# A nanobody against a Microbacterium DUF2470 protein

Target, a DUF2470 domain-containing protein from Microbacterium (possibly a single domain of it): MKRVTYDDATYLIAADAAEALSEYARVLAHAGSADAVTLRCLSSDGDAVQATFLLHAHTPLLVEPTSCELDAPDNGDAIGELRDRIDRMQHPASRGNEQP

Starting nanobody (VHH): QVQLVESGGGLVQAGGSLRLSCAASGYTSSLEVMGWYRQAPGKERELVAGILIKRGSTYYADSVKGRFTISRDNAKNTVYLQMNSLKPEDTAVYYCAALDASTVFFAYWGQGTQVTVSS

A model of the two together, with the target as the first chain:
Amino acid sequence: MKRVTYDDATYLIAADAAEALSEYARVLAHAGSADAVTLRCLSSDGDAVQATFLLHAHTPLLVEPTSCELDAPDNGDAIGELRDRIDRMQHPASRGNEQP
Amino acid sequence: QVQLVESGGGLVQAGGSLRLSCAASGYTSSLEVMGWYRQAPGKERELVAGILIKRGSTYYADSVKGRFTISRDNAKNTVYLQMNSLKPEDTAVYYCAALDASTVFFAYWGQGTQVTVSS
Repeated sequence: MKRVTYDDATYLIAADAAEALSEYARVLAHAGSADAVTLRCLSSDGDAVQATFLLHAHTPLLVEPTSCELDAPDNGDAIGELRDRIDRMQHPASRGNEQP
Repeated sequence: QVQLVESGGGLVQAGGSLRLSCAASGYTSSLEVMGWYRQAPGKERELVAGILIKRGSTYYADSVKGRFTISRDNAKNTVYLQMNSLKPEDTAVYYCAALDASTVFFAYWGQGTQVTVSS
């Protein structure tokens, strides 16, 4: 897992989910955009929780490697959605008909 | 299920003010984020302000910082966008949006309210 510090809170997140989150935050910051995303995490107390991240250029987000191999909550669907959004932002032509 | 209803849009002169309201109803206890998007003709929708329901942290797009304020009334499940020093560039349809614990991204959207700022 990786350690994610968001604002003044710390979470443990599956490494692939933490990496996708970090890349999305970087892509949003570069584009001058923002979004919110919910991931399944372990809290600092080891409880299974959902954490919602409001991502933008000034997001206080720090991702650190750990040697922790604890069972991370599954984020497979969220990772797919994150990667799709990253791809769409890096290839704007594919976003032409997006609406609410 | 969450339903969002916006109000408070209209026509205003440059330099003027408007206050948008977004009332949430339904299963509102699980809401995590509420925010305001806007979309001008021919432009992509952008998030202009957001608020984390539990933490109270706020976000503002650079184009509106210092002019717009997002706030929430917990008792009414209502989010407001106070829009001051309005510019013609703020002309857009404004959408309320929400994310709850059951979704990864913003999943609930209002129908939009028009804001028009005349020069």

The target site comprised a strand surface (including Tyr6, Ala36, Val37, Thr38, Gln50, Thr52 and Leu54), adjoining loops (Asp7, Asp8, Ser33, Ala34, His56) and helical residues (Tyr24, Ala78, Glu81, Leu82, Arg85). Numbering is sequential along each chain, not by an antibody scheme. Mutated residues belong to the binder, and their contact partners to the target.

All structures were computed, and every verdict on binding came from a prediction, not a measurement. Each step mutated the incumbent, the best design so far, and was compared with it.

## CDR loops on the strand surface

Step 1 made Leu52→Phe in CDR2 and Leu99→Tyr in CDR3. Leu52 had rested on target Tyr6 and Leu54, and Leu99 on Ala36 and Thr52. The pair was predicted to be very damaging. No reliable complex emerged, perhaps because a ring was too bulky at one or both positions.

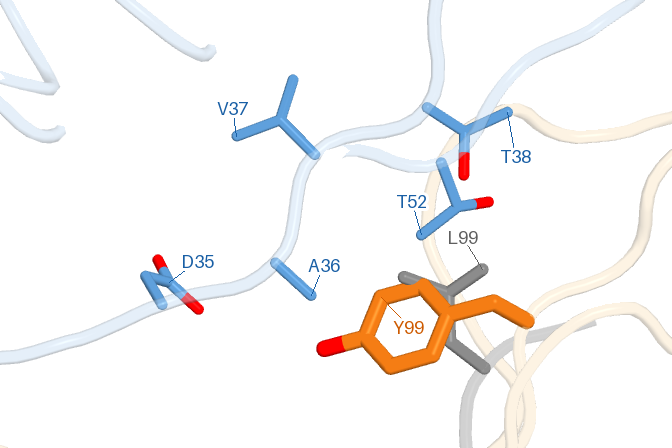
Leu99→Tyr near target Ala36 and Thr52, with the old side chain gray, the new one orange and target residues blue. Only one of the repeated predictions is pictured each time, with dashes for its possible hydrogen bonds; the text follows the consensus of the predictions, so the two can differ.

Step 2 combined Gly50→Ser, where CDR2 grazed Leu54, with Phe106→Leu, where CDR3 lay on Ala36. The calculation strongly disfavored it and gave no dependable pose. Serine may have crowded a tight spot, or leucine may have covered the small alanine less well than a flat ring.

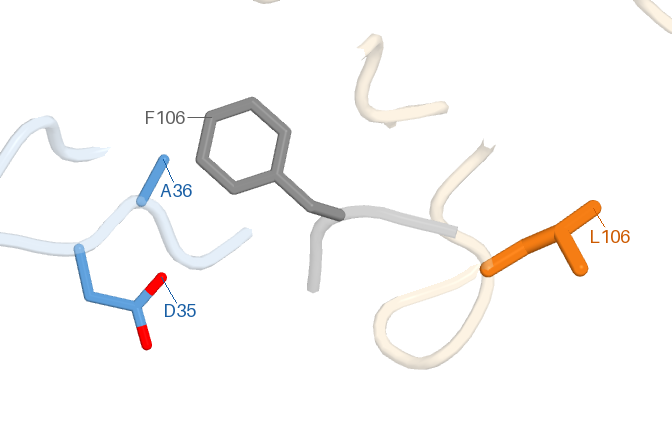
Phe106→Leu, superposed on the incumbent's pose, near target Asp35 and Ala36.

Step 3 introduced Thr103→Ser and Val104→Thr in CDR3. Thr103 had brushed Thr38, while Val104 had formed a backbone-to-backbone hydrogen bond with Thr38 and touched Ala78. The modelled interface improved, and this became the incumbent. The contacts persisted and did not explain the gain, though threonine offers valine's branched shape with a hydroxyl that might suit nearby Glu81.

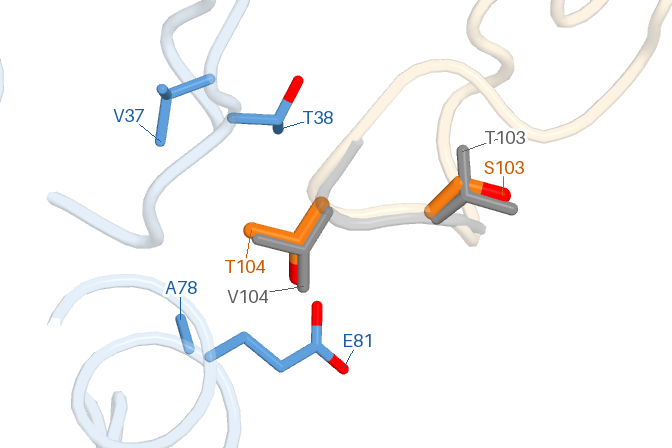
Val104→Thr and Thr103→Ser near target Thr38, Ala78 and Glu81.

In step 4, Glu32→Arg replaced a CDR1 residue that skimmed Thr52, and Tyr59→Trp a CDR2 ring lying on Ala34 and His56. This was predicted to impair binding. Arg32 lay against Gln50 and hydrogen-bonded to it, backbone included, while Trp59 also reached Leu54. The added contacts left the loss unexplained.

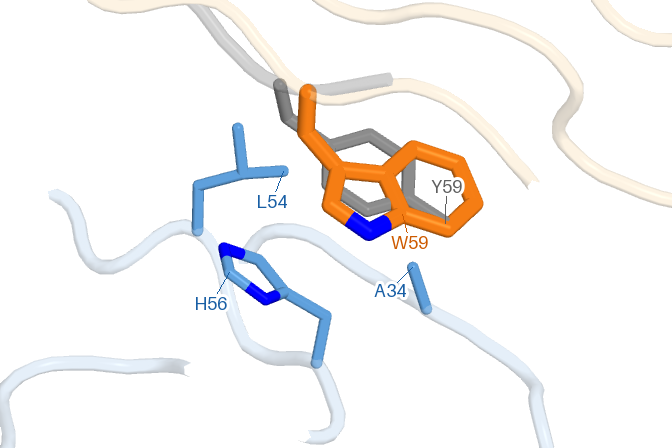
Tyr59→Trp near target Ala34, Leu54 and His56.

Step 5 paired Glu32→Asp, beside Thr52, with Thr104→Val, against Thr38 and Ala78. It was predicted to be harmful. Contacts were unchanged, so neither the shorter acid nor the missing hydroxyl could be singled out.

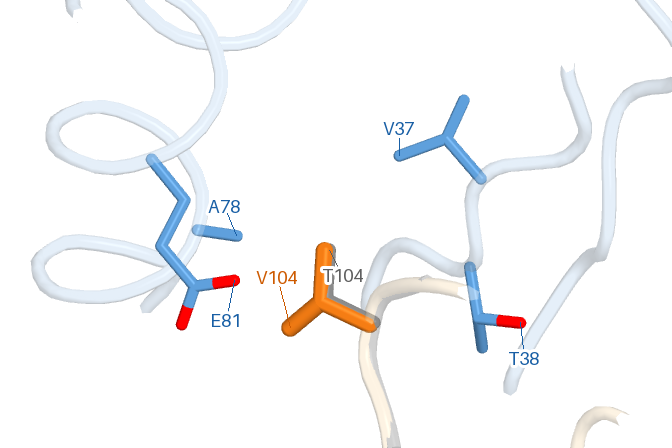
Thr104→Val near target Thr38, Ala78 and Glu81.

## CDR3 between strand and helix

Step 6 tried Leu99→Asn and Phe105→Tyr. Leu99 had covered Ala36, and Phe105 had nestled among Asp35, Val37, Glu81, Leu82 and Arg85. The modelled interface deteriorated sharply. Asn99 merely brushed Thr38, while Tyr105 lost Asp35 and hydrogen-bonded to the Leu82 backbone. That bond may not have repaid the cost of burying a hydroxyl.

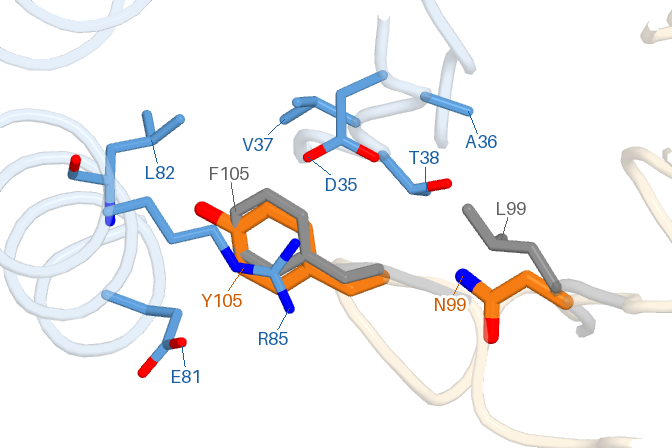
Phe105→Tyr and Leu99→Asn near target Ala36, Val37, Leu82 and Arg85.

Step 7, Phe105→Leu with Phe106→Leu, exchanged the ring between Val37 and the helix and the ring on Ala36. A severe loss of binding was predicted, with no credible pose. Leucine is also hydrophobic, which suggested that size or flatness mattered.

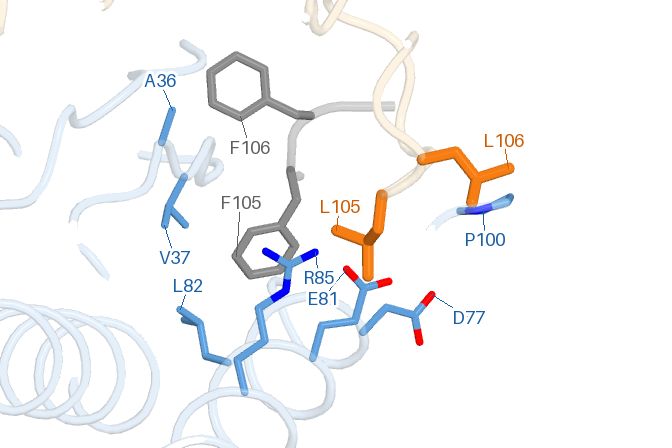
Phe105→Leu and Phe106→Leu, superposed on the incumbent's pose, near target Ala36, Val37 and Leu82.

For step 8, Ala101→Gln altered a CDR3 residue whose backbone bonded to Gln50, and Phe106→Ile altered the cover over Ala36. The calculation disfavored the pair. The hydrogen bond vanished and both new residues only grazed their partners, losses that probably outweighed a new contact between binder Phe105 and target Tyr24.

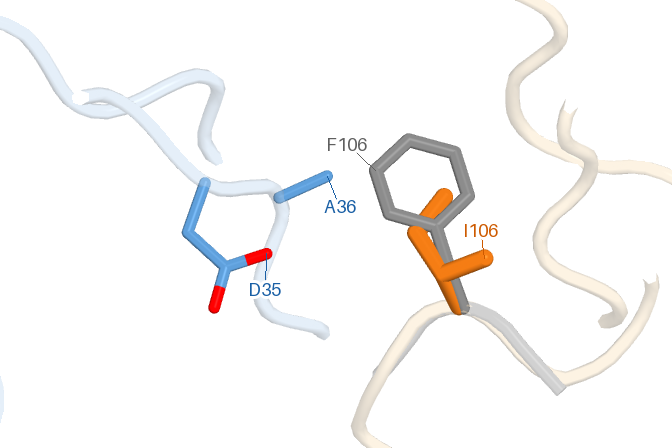
Phe106→Ile near target Asp35 and Ala36.

Step 9 made Ser57→Ile, a CDR2 position lightly touching Asp7 and Leu54, and Phe105→Ile, between Val37 and the helix. It was predicted to be highly damaging. Ile57 settled on Asp7, binder Tyr37 hydrogen-bonded to target Asp35, and binder Arg55 gained a salt bridge to target Asp8. Ile105, however, kept only Glu81 and Arg85, apparently too short to reach hydrophobic Val37 and Leu82.

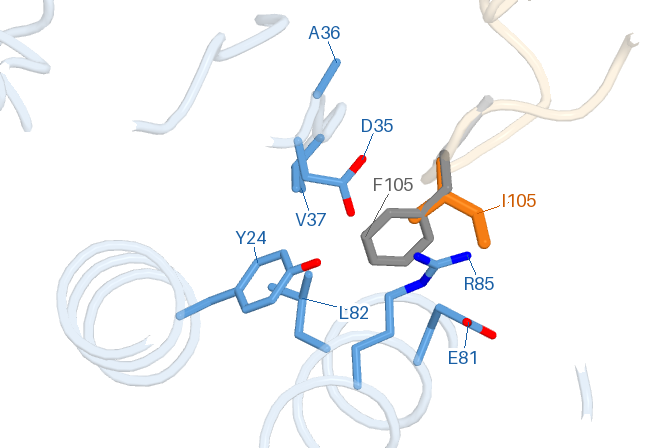
Phe105→Ile near target Val37, Glu81, Leu82 and Arg85.

## The patch around target Ala34 and Ala36

Step 10 applied Tyr59→Lys over Ala34 and His56, and Phe106→Asn over Ala36. The calculation went heavily against it and could not place the binder with confidence. Polar replacements for two rings plausibly left these alanines poorly covered.

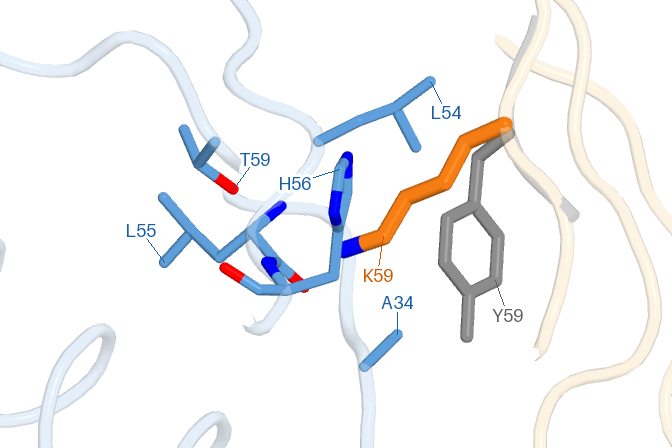
Tyr59→Lys, superposed on the incumbent's pose, near target Ala34, Leu54 and His56.

Step 11 brought Tyr59→Phe, again at Ala34 and His56, together with Leu99→Phe at Ala36. The pair was predicted to be very harmful, and the pose was uncertain. As in step 1, a ring at 99 may have lacked room, though the lost hydroxyl at 59 could have contributed.

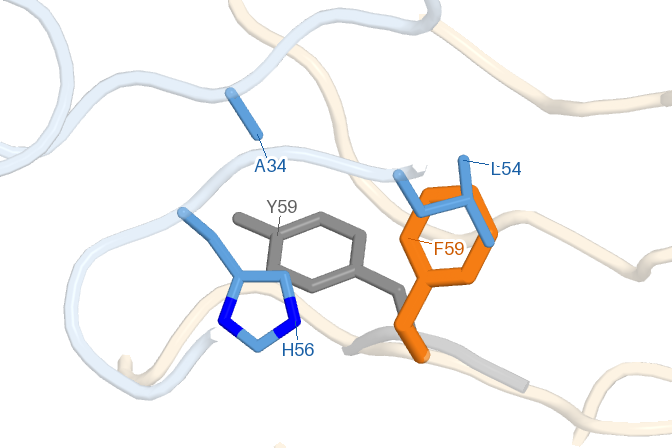
Tyr59→Phe, superposed on the incumbent's pose, near target Ala34, Leu54 and His56.

In step 12, Glu32→His changed the light contact with Thr52, and Phe106→Leu the contact with Ala36. Predicted binding was greatly impaired, with no trustworthy pose. Leu106 had now accompanied large losses in several pairings, making it the likelier cause.

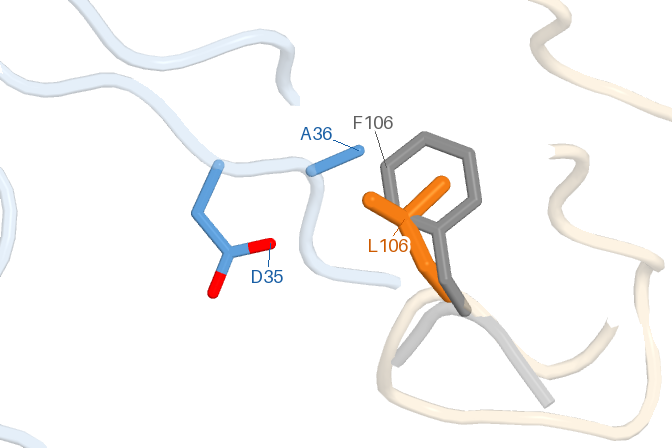
Phe106→Leu near target Asp35 and Ala36.

Step 13 joined Tyr59→Trp, on Ala34 and His56, to Leu99→Gly, on Ala36. This was predicted to be advantageous, and both mutations were carried forward. Trp59 extended to Leu54, while Gly99 made no lasting contact. Binder Arg55 gained a salt bridge to target Asp8, and binder Phe105 reached target Tyr24. Since Trp59 had also appeared in the disfavored step 4, context mattered; removing the side chain at 99 may have let the loops settle.

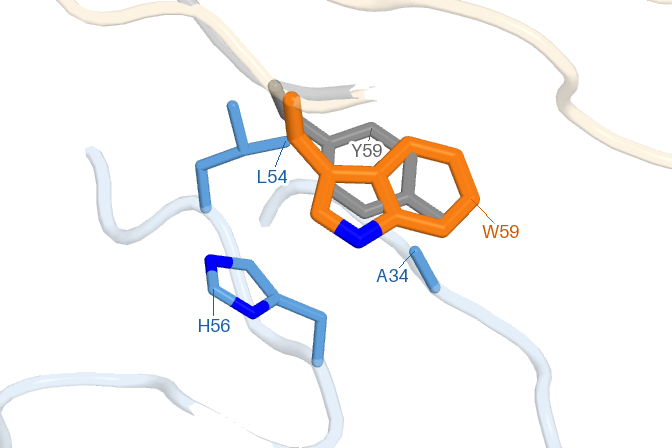
Tyr59→Trp near target Ala34, Leu54 and His56.

## Gln50, Thr52 and their surroundings on the target

Step 14 tested Ala101→Met, against Gln50, and Phe105→Pro, among Tyr24, Val37, Glu81, Leu82 and Arg85. The modelled interface deteriorated drastically, leaving no convincing arrangement. Proline removes the aromatic ring and restricts the backbone, which could have disturbed the neighboring bond to Thr38.

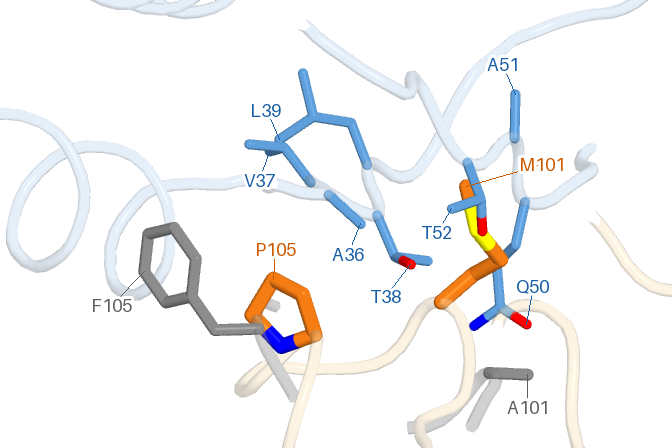
Phe105→Pro and Ala101→Met, superposed on the incumbent's pose, near target Val37, Thr38 and Gln50.

Step 15 made Leu52→Ala and Arg55→Ala in CDR2. Leu52 had contacted target Tyr6, Thr52 and Leu54, and Arg55 had formed salt bridges with Asp7 and Asp8. The pair was strongly disfavored by the calculation, and no reliable pose remained. Hydrophobic packing and charge pairing were presumably both lost, in unknown shares.

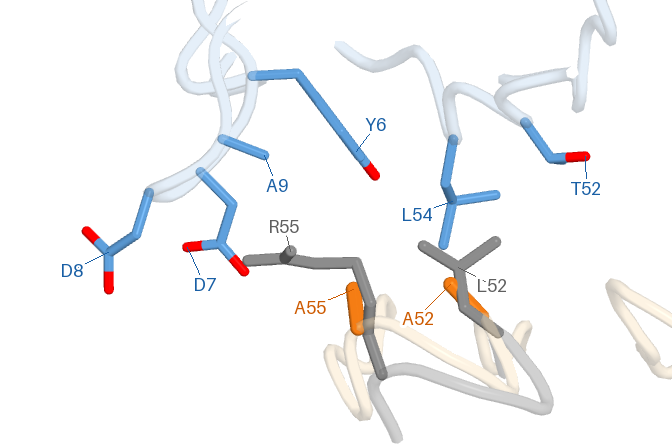
Arg55→Ala and Leu52→Ala near target Tyr6, Asp7, Asp8 and Leu54.

Step 16 combined Glu32→Arg, at the fringe of Thr52, with Ile51→Thr, a CDR2 position without persistent target contact. It was predicted to be helpful and became the incumbent. Arg32 now lay against Thr52, rather than Gln50 as in step 4, and binder Trp59 added target Ser33. Thr51 still made no steady contact, so any effect it had was probably indirect.

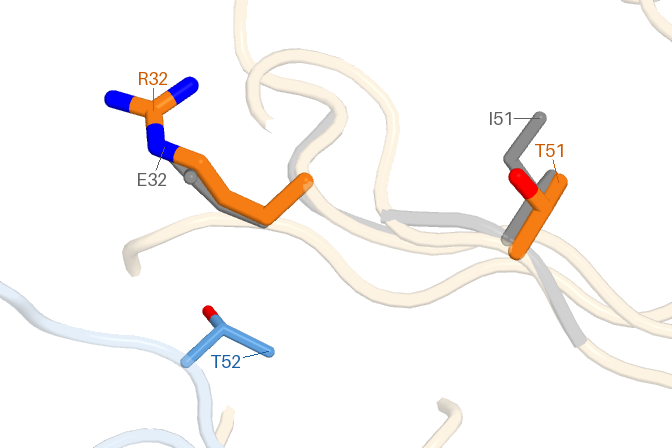
Glu32→Arg and Ile51→Thr, with target Thr52.

In step 17, Arg32→Phe replaced the residue on Thr52, and Ser103→Lys the one brushing Thr38. The modelled interface deteriorated. Phe32 shifted to Thr38, Lys103 stayed peripheral, and binder Ala101 regained its backbone bond to Gln50. Losing the Thr52 contact may have been the cost.

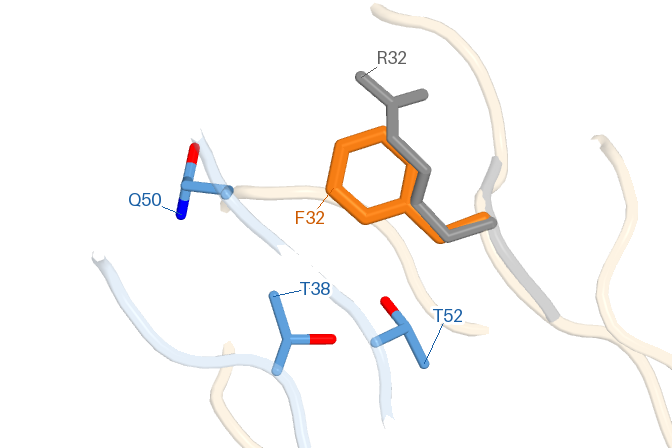
Arg32→Phe near target Thr38, Gln50 and Thr52.

Step 18 made Ala101→Gly and Thr104→Val. Ala101 had grazed Thr38 and Gln50, while Thr104 had paired with the Thr38 backbone, touched Ala78 and by now hydrogen-bonded to Glu81. The change was predicted to be tolerated, about level with the incumbent, which stayed. The Gly101 backbone bonded to Gln50, and Val104 kept Thr38 and Ala78 but only rested against Glu81. One hydrogen bond may have offset the other.

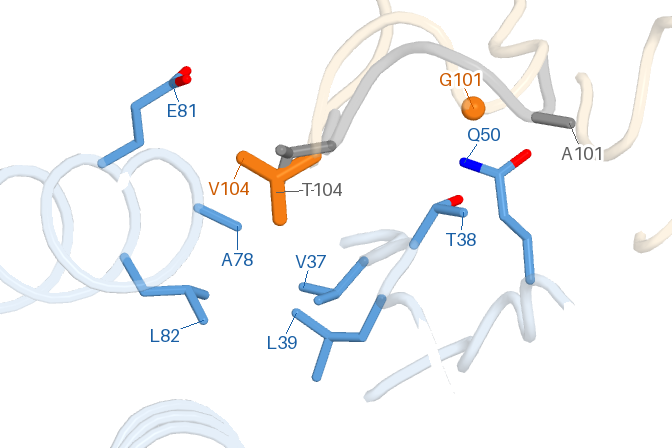
Thr104→Val and Ala101→Gly near target Thr38, Gln50, Ala78 and Glu81.

Step 19 tried Leu52→Asn, on target Tyr6, Thr52 and Leu54, with Phe106→Tyr, on Ala36. It was predicted to impair binding severely, and no pose was dependable. Each mutation brought a polar group to a largely nonpolar contact, and either could have been responsible.

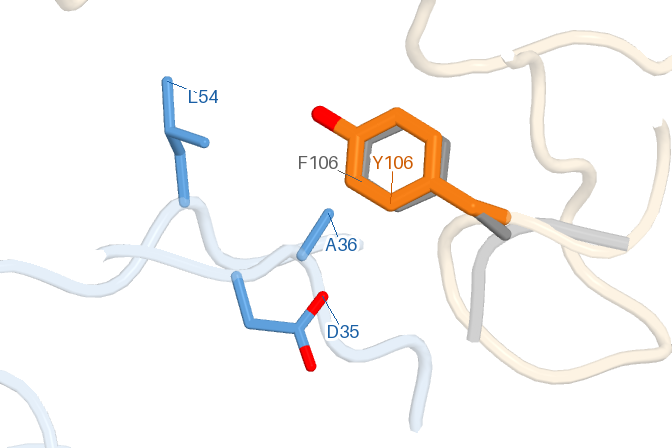
Phe106→Tyr, superposed on the incumbent's pose, near target Asp35, Ala36 and Leu54.

## The whole interface

The best design came from step 16 and carried Glu32→Arg, Ile51→Thr, Tyr59→Trp, Leu99→Gly, Thr103→Ser and Val104→Thr. Its interface was confidently modelled, and its predicted binding was far better than the start's.

Final nanobody: QVQLVESGGGLVQAGGSLRLSCAASGYTSSLRVMGWYRQAPGKERELVAGTLIKRGSTWYADSVKGRFTISRDNAKNTVYLQMNSLKPEDTAVYYCAAGDASSTFFAYWGQGTQVTVSS

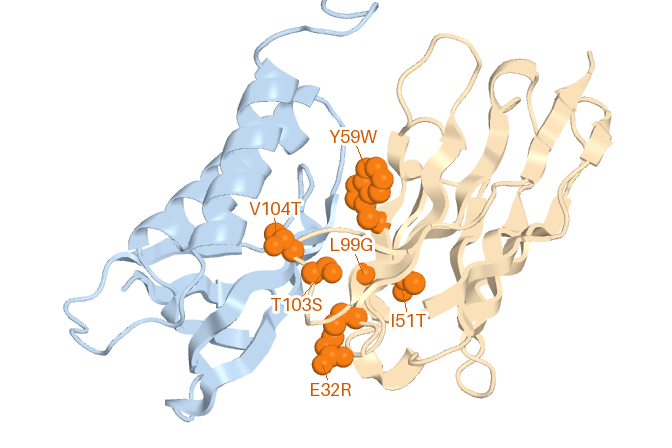
The final complex, with the target pale blue, the binder pale orange and side chains differing from the start as orange spheres.

Because mutations came in pairs, individual preferences remain inferences. The predictions favored binder Phe105 between target Tyr24, Val37 and the Glu81–Arg85 helix, and binder Phe106 over target Ala36. Every design replacing either ring fared worse, even with tyrosine. They also favored the binder's backbone pairing from 104 to target Thr38, with threonine able to bond to Glu81, though valine was tolerated alongside binder Gly101.

In CDR2, the predictions favored a medium-sized hydrophobe, Leu52, on target Tyr6 and Leu54, and a positive charge, Arg55, at target Asp7 and Asp8. Binder Trp59 over target Ala34, Leu54 and His56, and binder Arg32 on target Thr52, helped only in certain combinations. The things to avoid were rings at binder position 99, where glycine sufficed, larger side chains at 101, and polar groups in place of the hydrophobic contacts at 52, 105 and 106.